What a DUF3630 family protein asks of an antibody

The target is a DUF3630 family protein from Chitinophagaceae.

Target sequence: MNPTLRNHVGYNEAVLDDDASYEKFHRWADVIADKLKISFTKKLDDFEALYWDFIYKGTALTLSFNIFNGISVFPSLEEKSEHFENAAIAELVDALKDADPGEA

Starting VH and VL, each chain numbered in sequence from its first residue: VH: QVQLVQSGPEVKKPGASVKVSCKASGYTFTDAVYSWVRQAPGQGLEWLGWIEDDTGKTNYAQKFQGRVTMTTDTSTSTASMELRSLRSDDTAVYYCARRHIHSYYLLREGKKPRPRPWGQGTLVTVSS VL: DIQMTQSPVSLSASVGDRVTITCRASQSISRLLNWYQQKPGRAPKLLIYYRDGRMTGGPSRFSGRGSETEFSLTISSLQPEDFATYYCQQLAKKRKTFGQGTKLEIK

Computed backbone of the complex, before any changes:
């Protein structure tokens, strides 16, 4: 599955899997850490979502799981994002093209 | 605070369609989901489906696939649910409920999840 | 769709009693289960989220437990306002399904 872009007011979101599970989230986290050569800096686990922060190309991004939206990456600043944050999302989409987190 | 106000009661004949609306006020985000749930008299809750406010993406319960259409109108802050080919067993109170999809900003700042409001319910009666 | 089966369907109890309501899923849902309380003529109210999360300002006498396919809601000491119908709802799949409900009545 190739990442797609979702537009919000002020920022772009890279959708990795729009029908996903906690297990697929962890697999995507491993893929991102390996392919992008990053480590997760903060992990926030909540009642209906997971939010794991990392730095990519000098920009703070968040890997997200949400029971409605699946698995995605968005700039940690959200609507406060600027050119650099959205450029990092576009570069991430390219870097993850043809990535395969595996199946359950 | 977010409030959901639903359209008034409906009386329909079998075979007709009904459209129930749900108007939201007091919200600050468009990243939300509207869920639709019904309850027949003396019965339990039955989930019909959900729709994403900003994308219009839907998921319907298998039982209602083909009979239900959900829409949103962001210019009027209104979600709508249409149920077609009504039968007497579609008589129920129909509820909308709204929740914000992305709560990361609130959680990062140590704030608790916001309440998930429900509409007041709309009675739809189907009788011959 | 994931089927949710509640038991008992109905329960009579007295103020001060400890009661437990169960919910079984037809497949694993991890901890992705909400509990709702509904009083007659009113919309349901979210009581417990994601198995064991208590809503802000919610009474501490309500607690949730379980995992995978077996879940329970316990009320440690019933109060008059707790006589209501309780529903579980799974959130593991996009199609969110409810249990059939458990009616808690005064004895």
């Amino acid at each position: 599955m190739n990442p797609t872009l979702r537009n919000h007011v002020g920022y772009n979101e890279a959708v990795l899997d729009d029908d996903a599970s906690y297990e697929k989230f962890h697999r995507w986290a491993d893929v991102i850490a390996d392919k992008l050569k990053i480590s997760f800096t903060k992990k926030l686990d909540d009642f209906e979502a997971l939010y794991w922060d990392f730095i990519y190309k000098g920009t703070a991004l968040t890997l997200s799981f949400n029971i409605f939206n699946g698995i995605s990456v968005f700039p940690s600043l959200e609507e406060k994002s600027e050119h650099f944050e959205n450029a990092a999302i576009a570069e991430l989409v390219d870097a993850l093209k043809d990535a395969d987190p595996g199946e359950a | 605070q977010v409030q959901l106000v639903q359209s008034g009661p409906e009386v329909k004949k079998p075979g007709a369609s009904v459209k129930v609306s749900c108007k939201a006020s007091g919200y600050t985000f468009t990243d939300a989901v509207y869920s639709w749930v019904r309850q027949a008299p003396g019965q339990g809750l039955e989930w019909l489906g959900w729709i994403e406010d900003d994308t219009g993406k839907t998921n319907y319960a298998q039982k209602f696939q083909g009979r239900v259409t959900m829409t949103t109108d962001t210019s009027t802050s209104t979600a709508s649910m249409e149920l077609r080919s009504l039968r007497s067993d579609d008589t129920a109170v129909y509820y909308c409920a709204r929740r914000h999809i992305h709560s990361y900003y609130l959680l990062r700042e140590g704030k608790k999840p916001r309440p998930r409001p429900w509409g007041q319910g709309t009675l739809v009666t189907v009788s011959s | 769709d994931i089927q949710m089966t509640q038991s008992p369907v109905s329960l009579s109890a007295s103020v001060g009693d400890r009661v437990t309501i169960t919910c079984r899923a037809s497949q694993s849902i991890s901890r992705l289960l909400n509990w709702y309380q509904q009083k007659p003529g009113r919309a349901p109210k979210l009581l417990i989220y994601y198995r064991d999360g208590r809503m802000t300002g919610g009474p501490s006498r309500f607690s949730g437990r379980g995992s995978e396919t077996e879940f329970s809601l316990t009320i440690s000491s019933l109060q008059p306002e707790d006589f209501a119908t309780y529903y579980c709802q799974q959130l593991a799949k996009k199609r969110k399904t409810f249990g059939q409900g458990t009616k808690l009545e005064i004895k």

Every structure and binding effect below is computed, not measured, and may turn out to be mistaken.

1. Q: The starting design is the first reference, and its model gives no trustworthy placement on the target, so the contacts of VH Asp54 in CDR-H2 are unknown. What does VH D54E do?
A: Predicted binding is reduced, and the reference stays. Glu54 has no reliable placement either. The change keeps the negative charge and adds length, but no contacts are available to explain the drop.

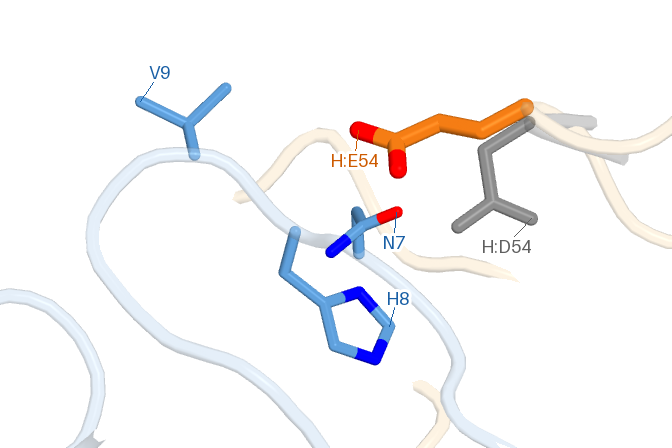
VH D54E near target residues Asn7, His8 and Val9, with the old side chain in gray, the new one in orange and the target in blue. Dashes in these pictures mark polar contacts in a single prediction; the text follows the consensus of the predictions, so the two can differ.

2. Q: This mutant joins VH S103I in CDR-H3 with VL Y50A in CDR-L2. Neither old residue has a dependable modelled contact. How does the pair fare?
A: Predicted affinity rises, and this mutant becomes the reference. The model now settles: the backbone of VH Ile103 hydrogen-bonds to target Tyr51, and VL Ala50 rests against target Phe47. Less bulk at VL 50 may suit this surface, though the two changes can't be separated.

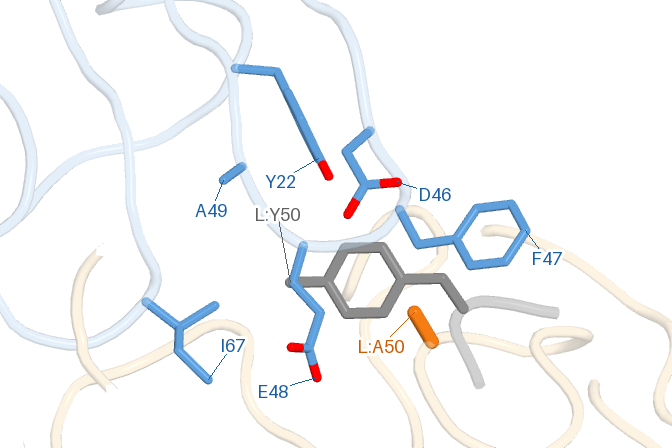
VL Y50A near target residues Tyr22, Asp46, Phe47, Glu48, Ala49 and Ile67.

3. Q: VH I101V in CDR-H3 comes with VL L32F in CDR-L1. VH Ile101 only grazes target Tyr51, Asn66 and Asn69, while VL Leu32 sits against Tyr22, Phe65 and Ile67. What follows?
A: Predicted binding is greatly reduced, so the reference is kept. Neither new residue has a reliable placement. The larger, aromatic Phe32 may fit poorly where leucine sat, but the VH change could also contribute.

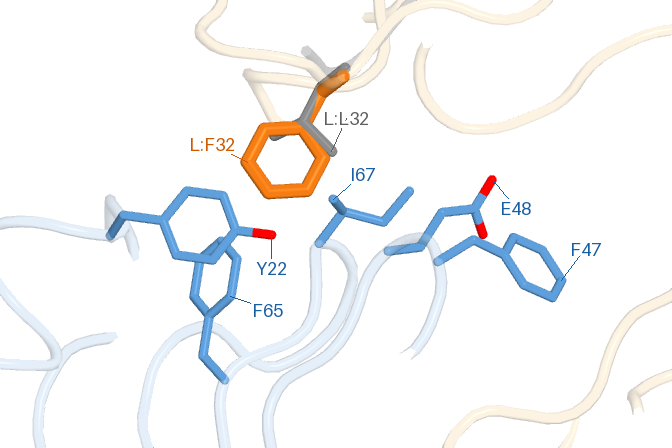
VL L32F near target residues Tyr22, Phe47, Glu48, Phe65 and Ile67.

4. Q: VH I103T in CDR-H3 is paired with VL L32V. The backbone of VH Ile103 hydrogen-bonds to target Tyr51, and VL Leu32 covers Tyr22, Phe65 and Ile67. Does the mutant hold up?
A: By prediction, affinity falls a long way, and the reference stands. The model again loses its footing. Both changes trim nonpolar surface, which may be the cost, but their shares are unknown.

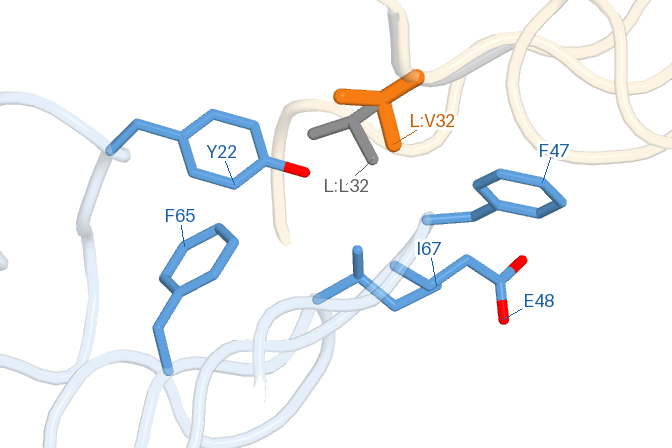
VL L32V, laid onto the earlier design's pose, near target residues Tyr22, Phe47, Glu48, Phe65 and Ile67.

5. Q: VL R31V is a single change in CDR-L1, where Arg31 lies along target Phe47. What happens with valine?
A: Predicted binding is reduced, and the reference remains. Val31 touches target Tyr22 instead of Phe47. Arginine is long and positively charged, and the target is acidic around Phe47 (Asp45, Asp46, Glu48), so losing that reach and charge is a likely cause.

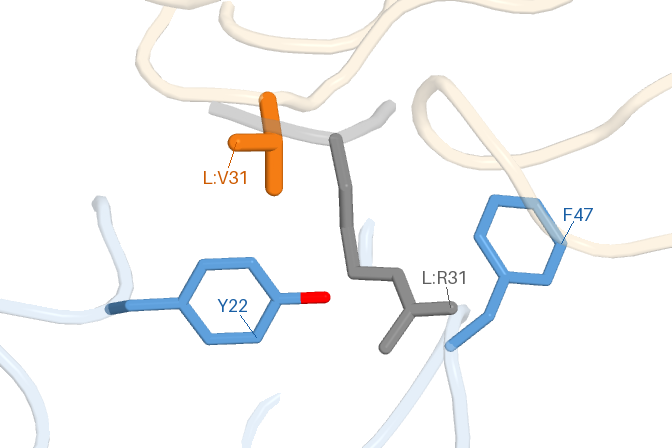
VL R31V near target residues Tyr22 and Phe47.

6. Q: Next door in CDR-L1, VL Ser30 rests against target Tyr22. What does VL S30R do?
A: Predicted affinity drops sharply, and the reference doesn't change. Arg30 has no dependable placement. A long, charged side chain in place of a small one may crowd this spot.

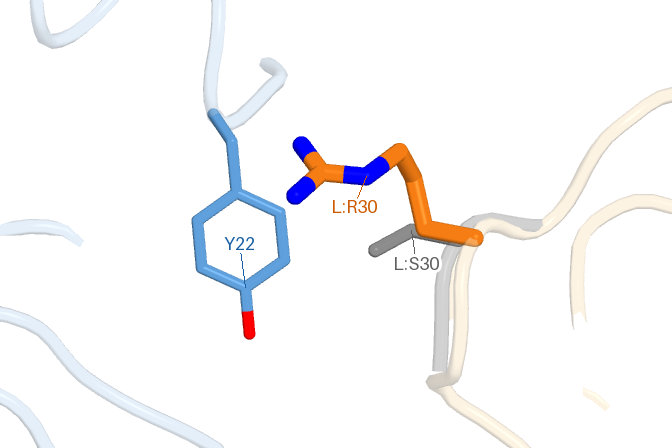
VL S30R, laid onto the earlier design's pose, near target residue Tyr22.

7. Q: VL L32F is tried again, now with VL G53K in CDR-L2. Leu32 covers target Tyr22, Phe65 and Ile67, and Gly53 just brushes Phe47. Does the new partner matter?
A: Predicted binding is much reduced, and the reference carries on. Neither new residue has a reliable contact. L32F has now failed with two different partners, which points toward position 32 without proving it.

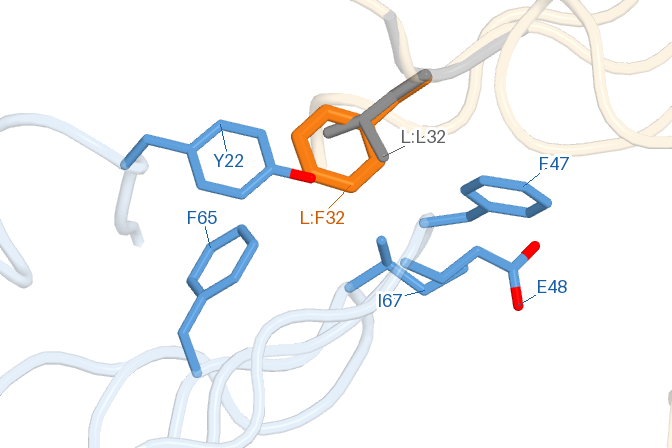
VL L32F, laid onto the earlier design's pose, near target residues Tyr22, Phe47, Glu48, Phe65 and Ile67.

8. Q: In CDR-H3, VH Arg99 forms a salt bridge with target Glu48 and lies against Phe68. What does VH R99E, a reversal of charge, do?
A: Predicted binding is essentially unchanged, and the reference is retained. Glu99 loses the salt bridge but still covers Phe68. That shared contact may matter more here than the charge pairing, though the contacts don't fully explain so small an effect.

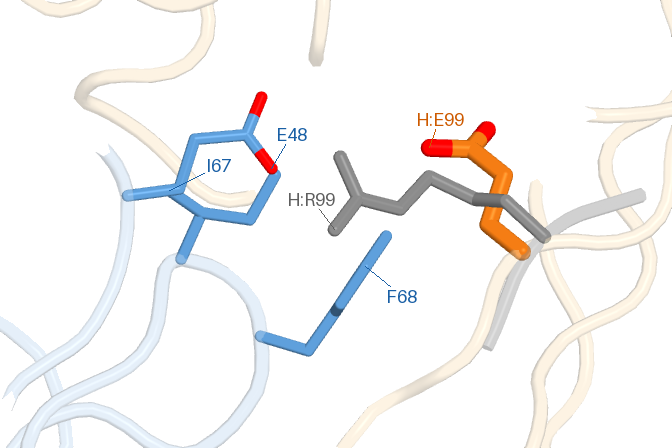
VH R99E near target residues Glu48, Ile67 and Phe68.

9. Q: VH Leu107 in CDR-H3 sits against target Asp46 and Tyr51. What does VH L107V, a modest trim, do?
A: Predicted affinity falls heavily, so the reference holds. The model no longer gives a trustworthy placement. Valine is shorter than leucine and probably covers less of this surface.

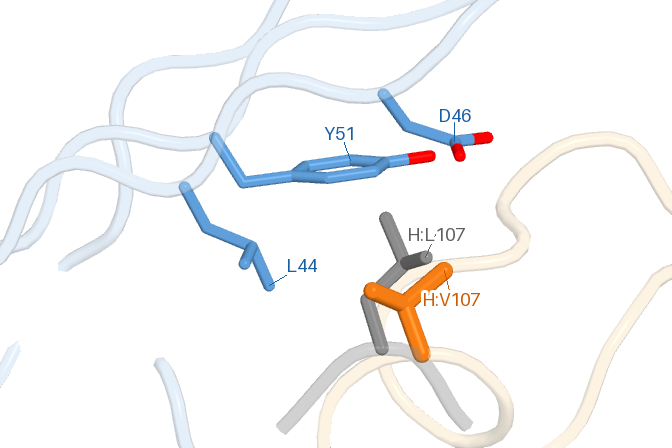
VH L107V near target residues Leu44, Asp46 and Tyr51.

10. Q: VH E52N in CDR-H2 joins VH Y105R in CDR-H3. Glu52 forms a salt bridge with target Arg6, and Tyr105 lies against Glu78. What does the pair do?
A: Predicted binding is improved, and this mutant is the new reference. Asn52 hydrogen-bonds to target Asn69 and to the backbone of Phe68, while Arg105 only skims Glu78. The pose shifts, VH Lys57 moves from near Arg6 to hydrogen-bond with the backbone of Asp18, and VH Leu107 adds contact with Leu44. Positive charge near acidic Glu78 may help, but neither change can take the credit alone.

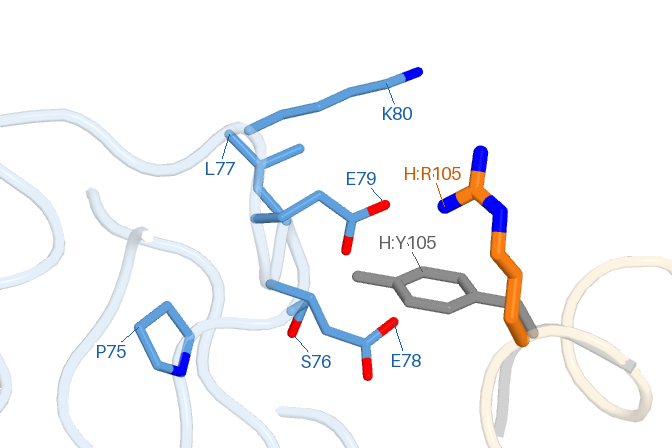
VH Y105R near target residues Pro75, Ser76, Leu77, Glu78, Glu79 and Lys80.

11. Q: VL Ala50 in CDR-L2 rests on target Phe47. What does VL A50D, which adds a negative charge, do?
A: Predicted affinity rises, and the mutant becomes the reference. Asp50 sits against target Glu48, a like charge that should count against it. Around it, VL Arg31 now covers Phe47 and VL Leu32 reaches Glu48, while VL Tyr49 and Leu91 leave Phe47. Those contacts don't clearly explain the gain.

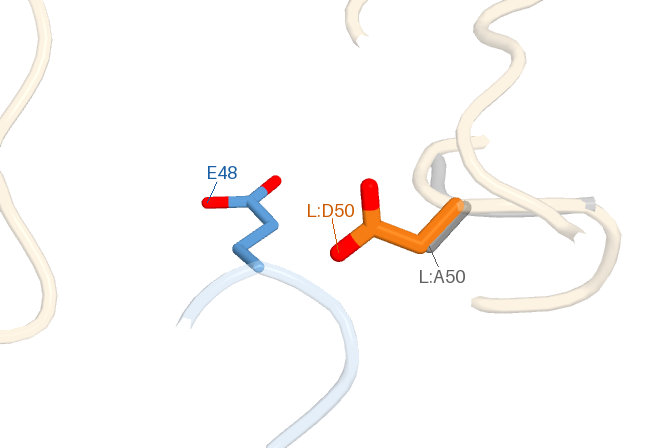
VL A50D near target residue Glu48, with the old binder laid onto the new pose.

12. Q: VH L107Y is combined with VL R31Y. VH Leu107 covers target Leu44, Asp46 and Tyr51, and VL Arg31 covers Phe47. Can two tyrosines take over?
A: Predicted binding is greatly reduced, and the reference stays in place. VH Tyr107 gains a hydrogen bond to Asp46 but leaves Tyr51, and VL Tyr31 merely skims Asp45. The pose shifts, and VH Tyr104 loses contact with Leu44 and Glu78. The added polarity may not repay the lost cover, whichever change is to blame.

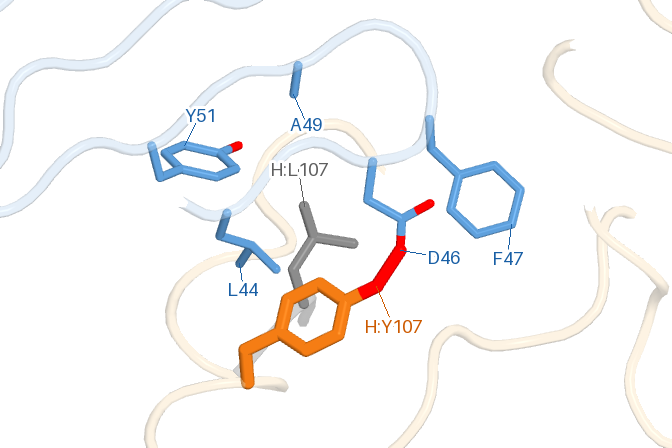
VH L107Y near target residues Leu44, Asp46, Phe47, Ala49 and Tyr51.

13. Q: VH Ile103 now only grazes target Tyr51. What does VH I103L, a change between side chains of equal size, do?
A: Predicted affinity is far lower, and the reference is unchanged. The backbone of Leu103 even forms a hydrogen bond to Tyr51. The contacts offer no reason for the loss; the different branching of the side chain may disturb the loop.

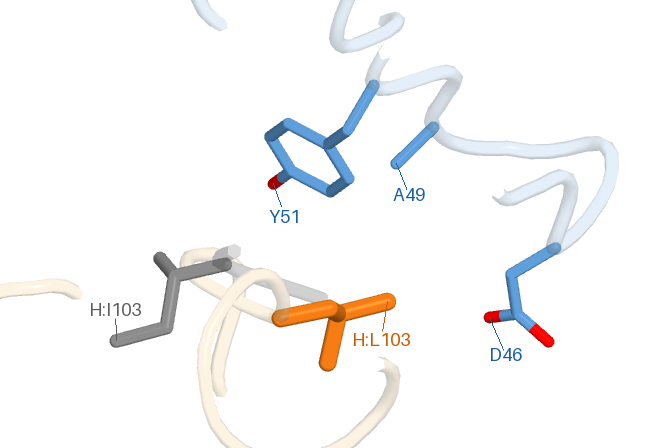
VH I103L near target residues Asp46, Ala49 and Tyr51.

14. Q: VH Y104R meets VH L107H, both in CDR-H3. Tyr104 touches target Leu44, Tyr51, Thr62, Phe74, Ser76 and Glu78, with hydrogen bonds to Asp53 and Thr62. Leu107 covers Leu44, Asp46 and Tyr51. What do the two changes do?
A: Predicted binding suffers a large loss, and the reference is kept. Arg104 makes salt bridges with Asp53 and Glu78 but touches fewer residues, and His107 keeps only Leu44. The pose shifts, and VL Arg31 and Leu32 leave Phe47. New charge pairs probably don't replace the lost aromatic and nonpolar cover.

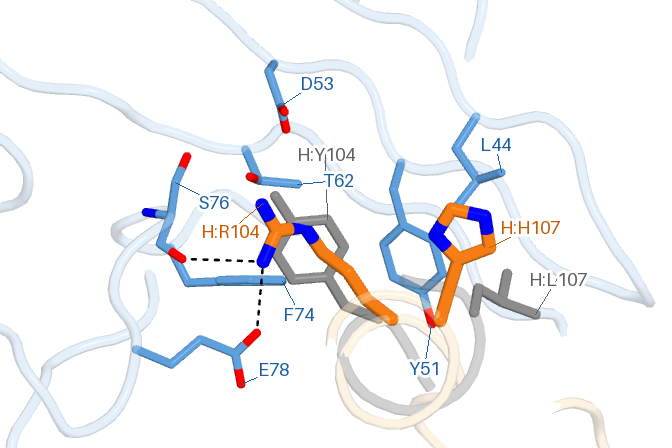
VH Y104R and L107H near target residues Leu44, Tyr51, Asp53, Thr62, Phe74, Ser76 and Glu78.

15. Q: VH H102N in CDR-H3 comes with VL D50Y. VH His102 just brushes target Tyr51, and VL Asp50 sits against Glu48 despite the like charge. What does the mutant gain or lose?
A: Predicted affinity falls, and the reference remains. VH Asn102 hydrogen-bonds to Glu78, and VL Tyr50 covers Asp46, Phe47 and Glu48, with a hydrogen bond to Glu48. Elsewhere, VH Tyr104 leaves Glu78 and VL Leu32 leaves Glu48. Tyrosine's bulk at VL 50 may cost more than its contacts return, though H102N could share the blame.

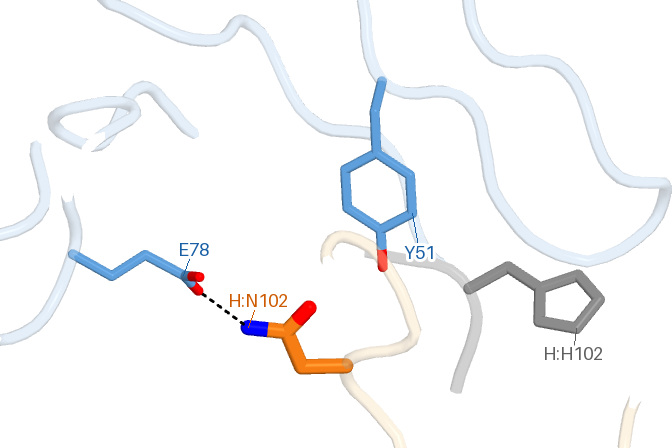
VH H102N near target residues Tyr51 and Glu78, with the old binder laid onto the new pose.

16. Q: VH V33K in CDR-H1 is paired with VL R31M. VH Val33 lies against target Phe68, and VL Arg31 against Phe47. How does this mutant compare?
A: Predicted binding is far weaker, and the reference stands. VH Lys33 still touches Phe68, but VL Met31 has no lasting contact, and VL Leu32 and Asp50 both leave Glu48. Losing arginine's charge beside the acidic loop may contribute, as may placing a charge against Phe68.

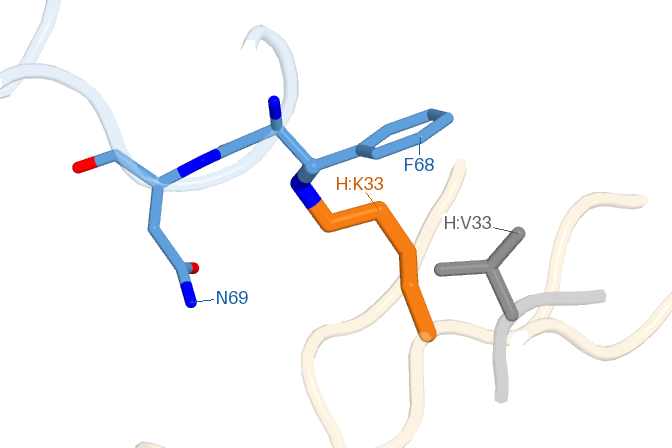
VH V33K near target residues Phe68 and Asn69.

The best design overall is the mutant from trial 11. It carries VH E52N/S103I/Y105R and VL Y50D, the last reached by way of alanine, and its predicted binding is far better than the starting design's.

Final VH and VL: VH: QVQLVQSGPEVKKPGASVKVSCKASGYTFTDAVYSWVRQAPGQGLEWLGWINDDTGKTNYAQKFQGRVTMTTDTSTSTASMELRSLRSDDTAVYYCARRHIHIYRLLREGKKPRPRPWGQGTLVTVSS VL: DIQMTQSPVSLSASVGDRVTITCRASQSISRLLNWYQQKPGRAPKLLIYDRDGRMTGGPSRFSGRGSETEFSLTISSLQPEDFATYYCQQLAKKRKTFGQGTKLEIK

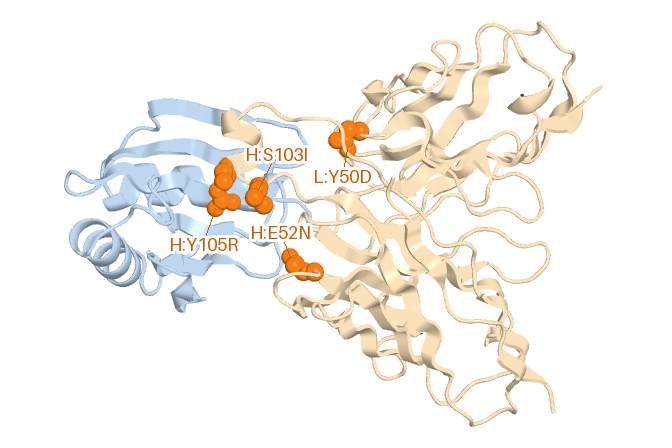
The whole final complex, with the target in pale blue, the binder in pale orange and the side chains that differ from the start as orange spheres.

What does this target want from a binder? The predictions favor a CDR-H3 that covers the patch around target Leu44, Tyr51 and Phe74. VH Tyr104 supplies a broad aromatic side chain that also hydrogen-bonds, though it was replaced only alongside Leu107. Leucine looks best at VH 107: valine alone does badly, and tyrosine and histidine do badly in pairs. Isoleucine is preferred over leucine at VH 103, for reasons the contacts don't show.

Target Phe68 calls for nonpolar cover, which VH Val33, Trp50 and Ile101 provide. VH Arg99 also pairs with Glu48, but glutamate did about as well there in an earlier reference.

On the light chain, the predictions favor arginine at VL 31, beside Phe47 and its acidic neighbors, and a small residue at VL 30. Leucine seems best at VL 32, though it was never changed alone. At VL 50, small alanine and then aspartate did well, while tyrosine fell short in company with another change. The target's acidic loops also suit positive charge, as with VL Lys94 and target Asp19, a pairing not tested here.

The predictions advise against trimming or adding polarity at VH 107, crowding VL 30, and trading broad nonpolar cover for a few new hydrogen bonds or salt bridges.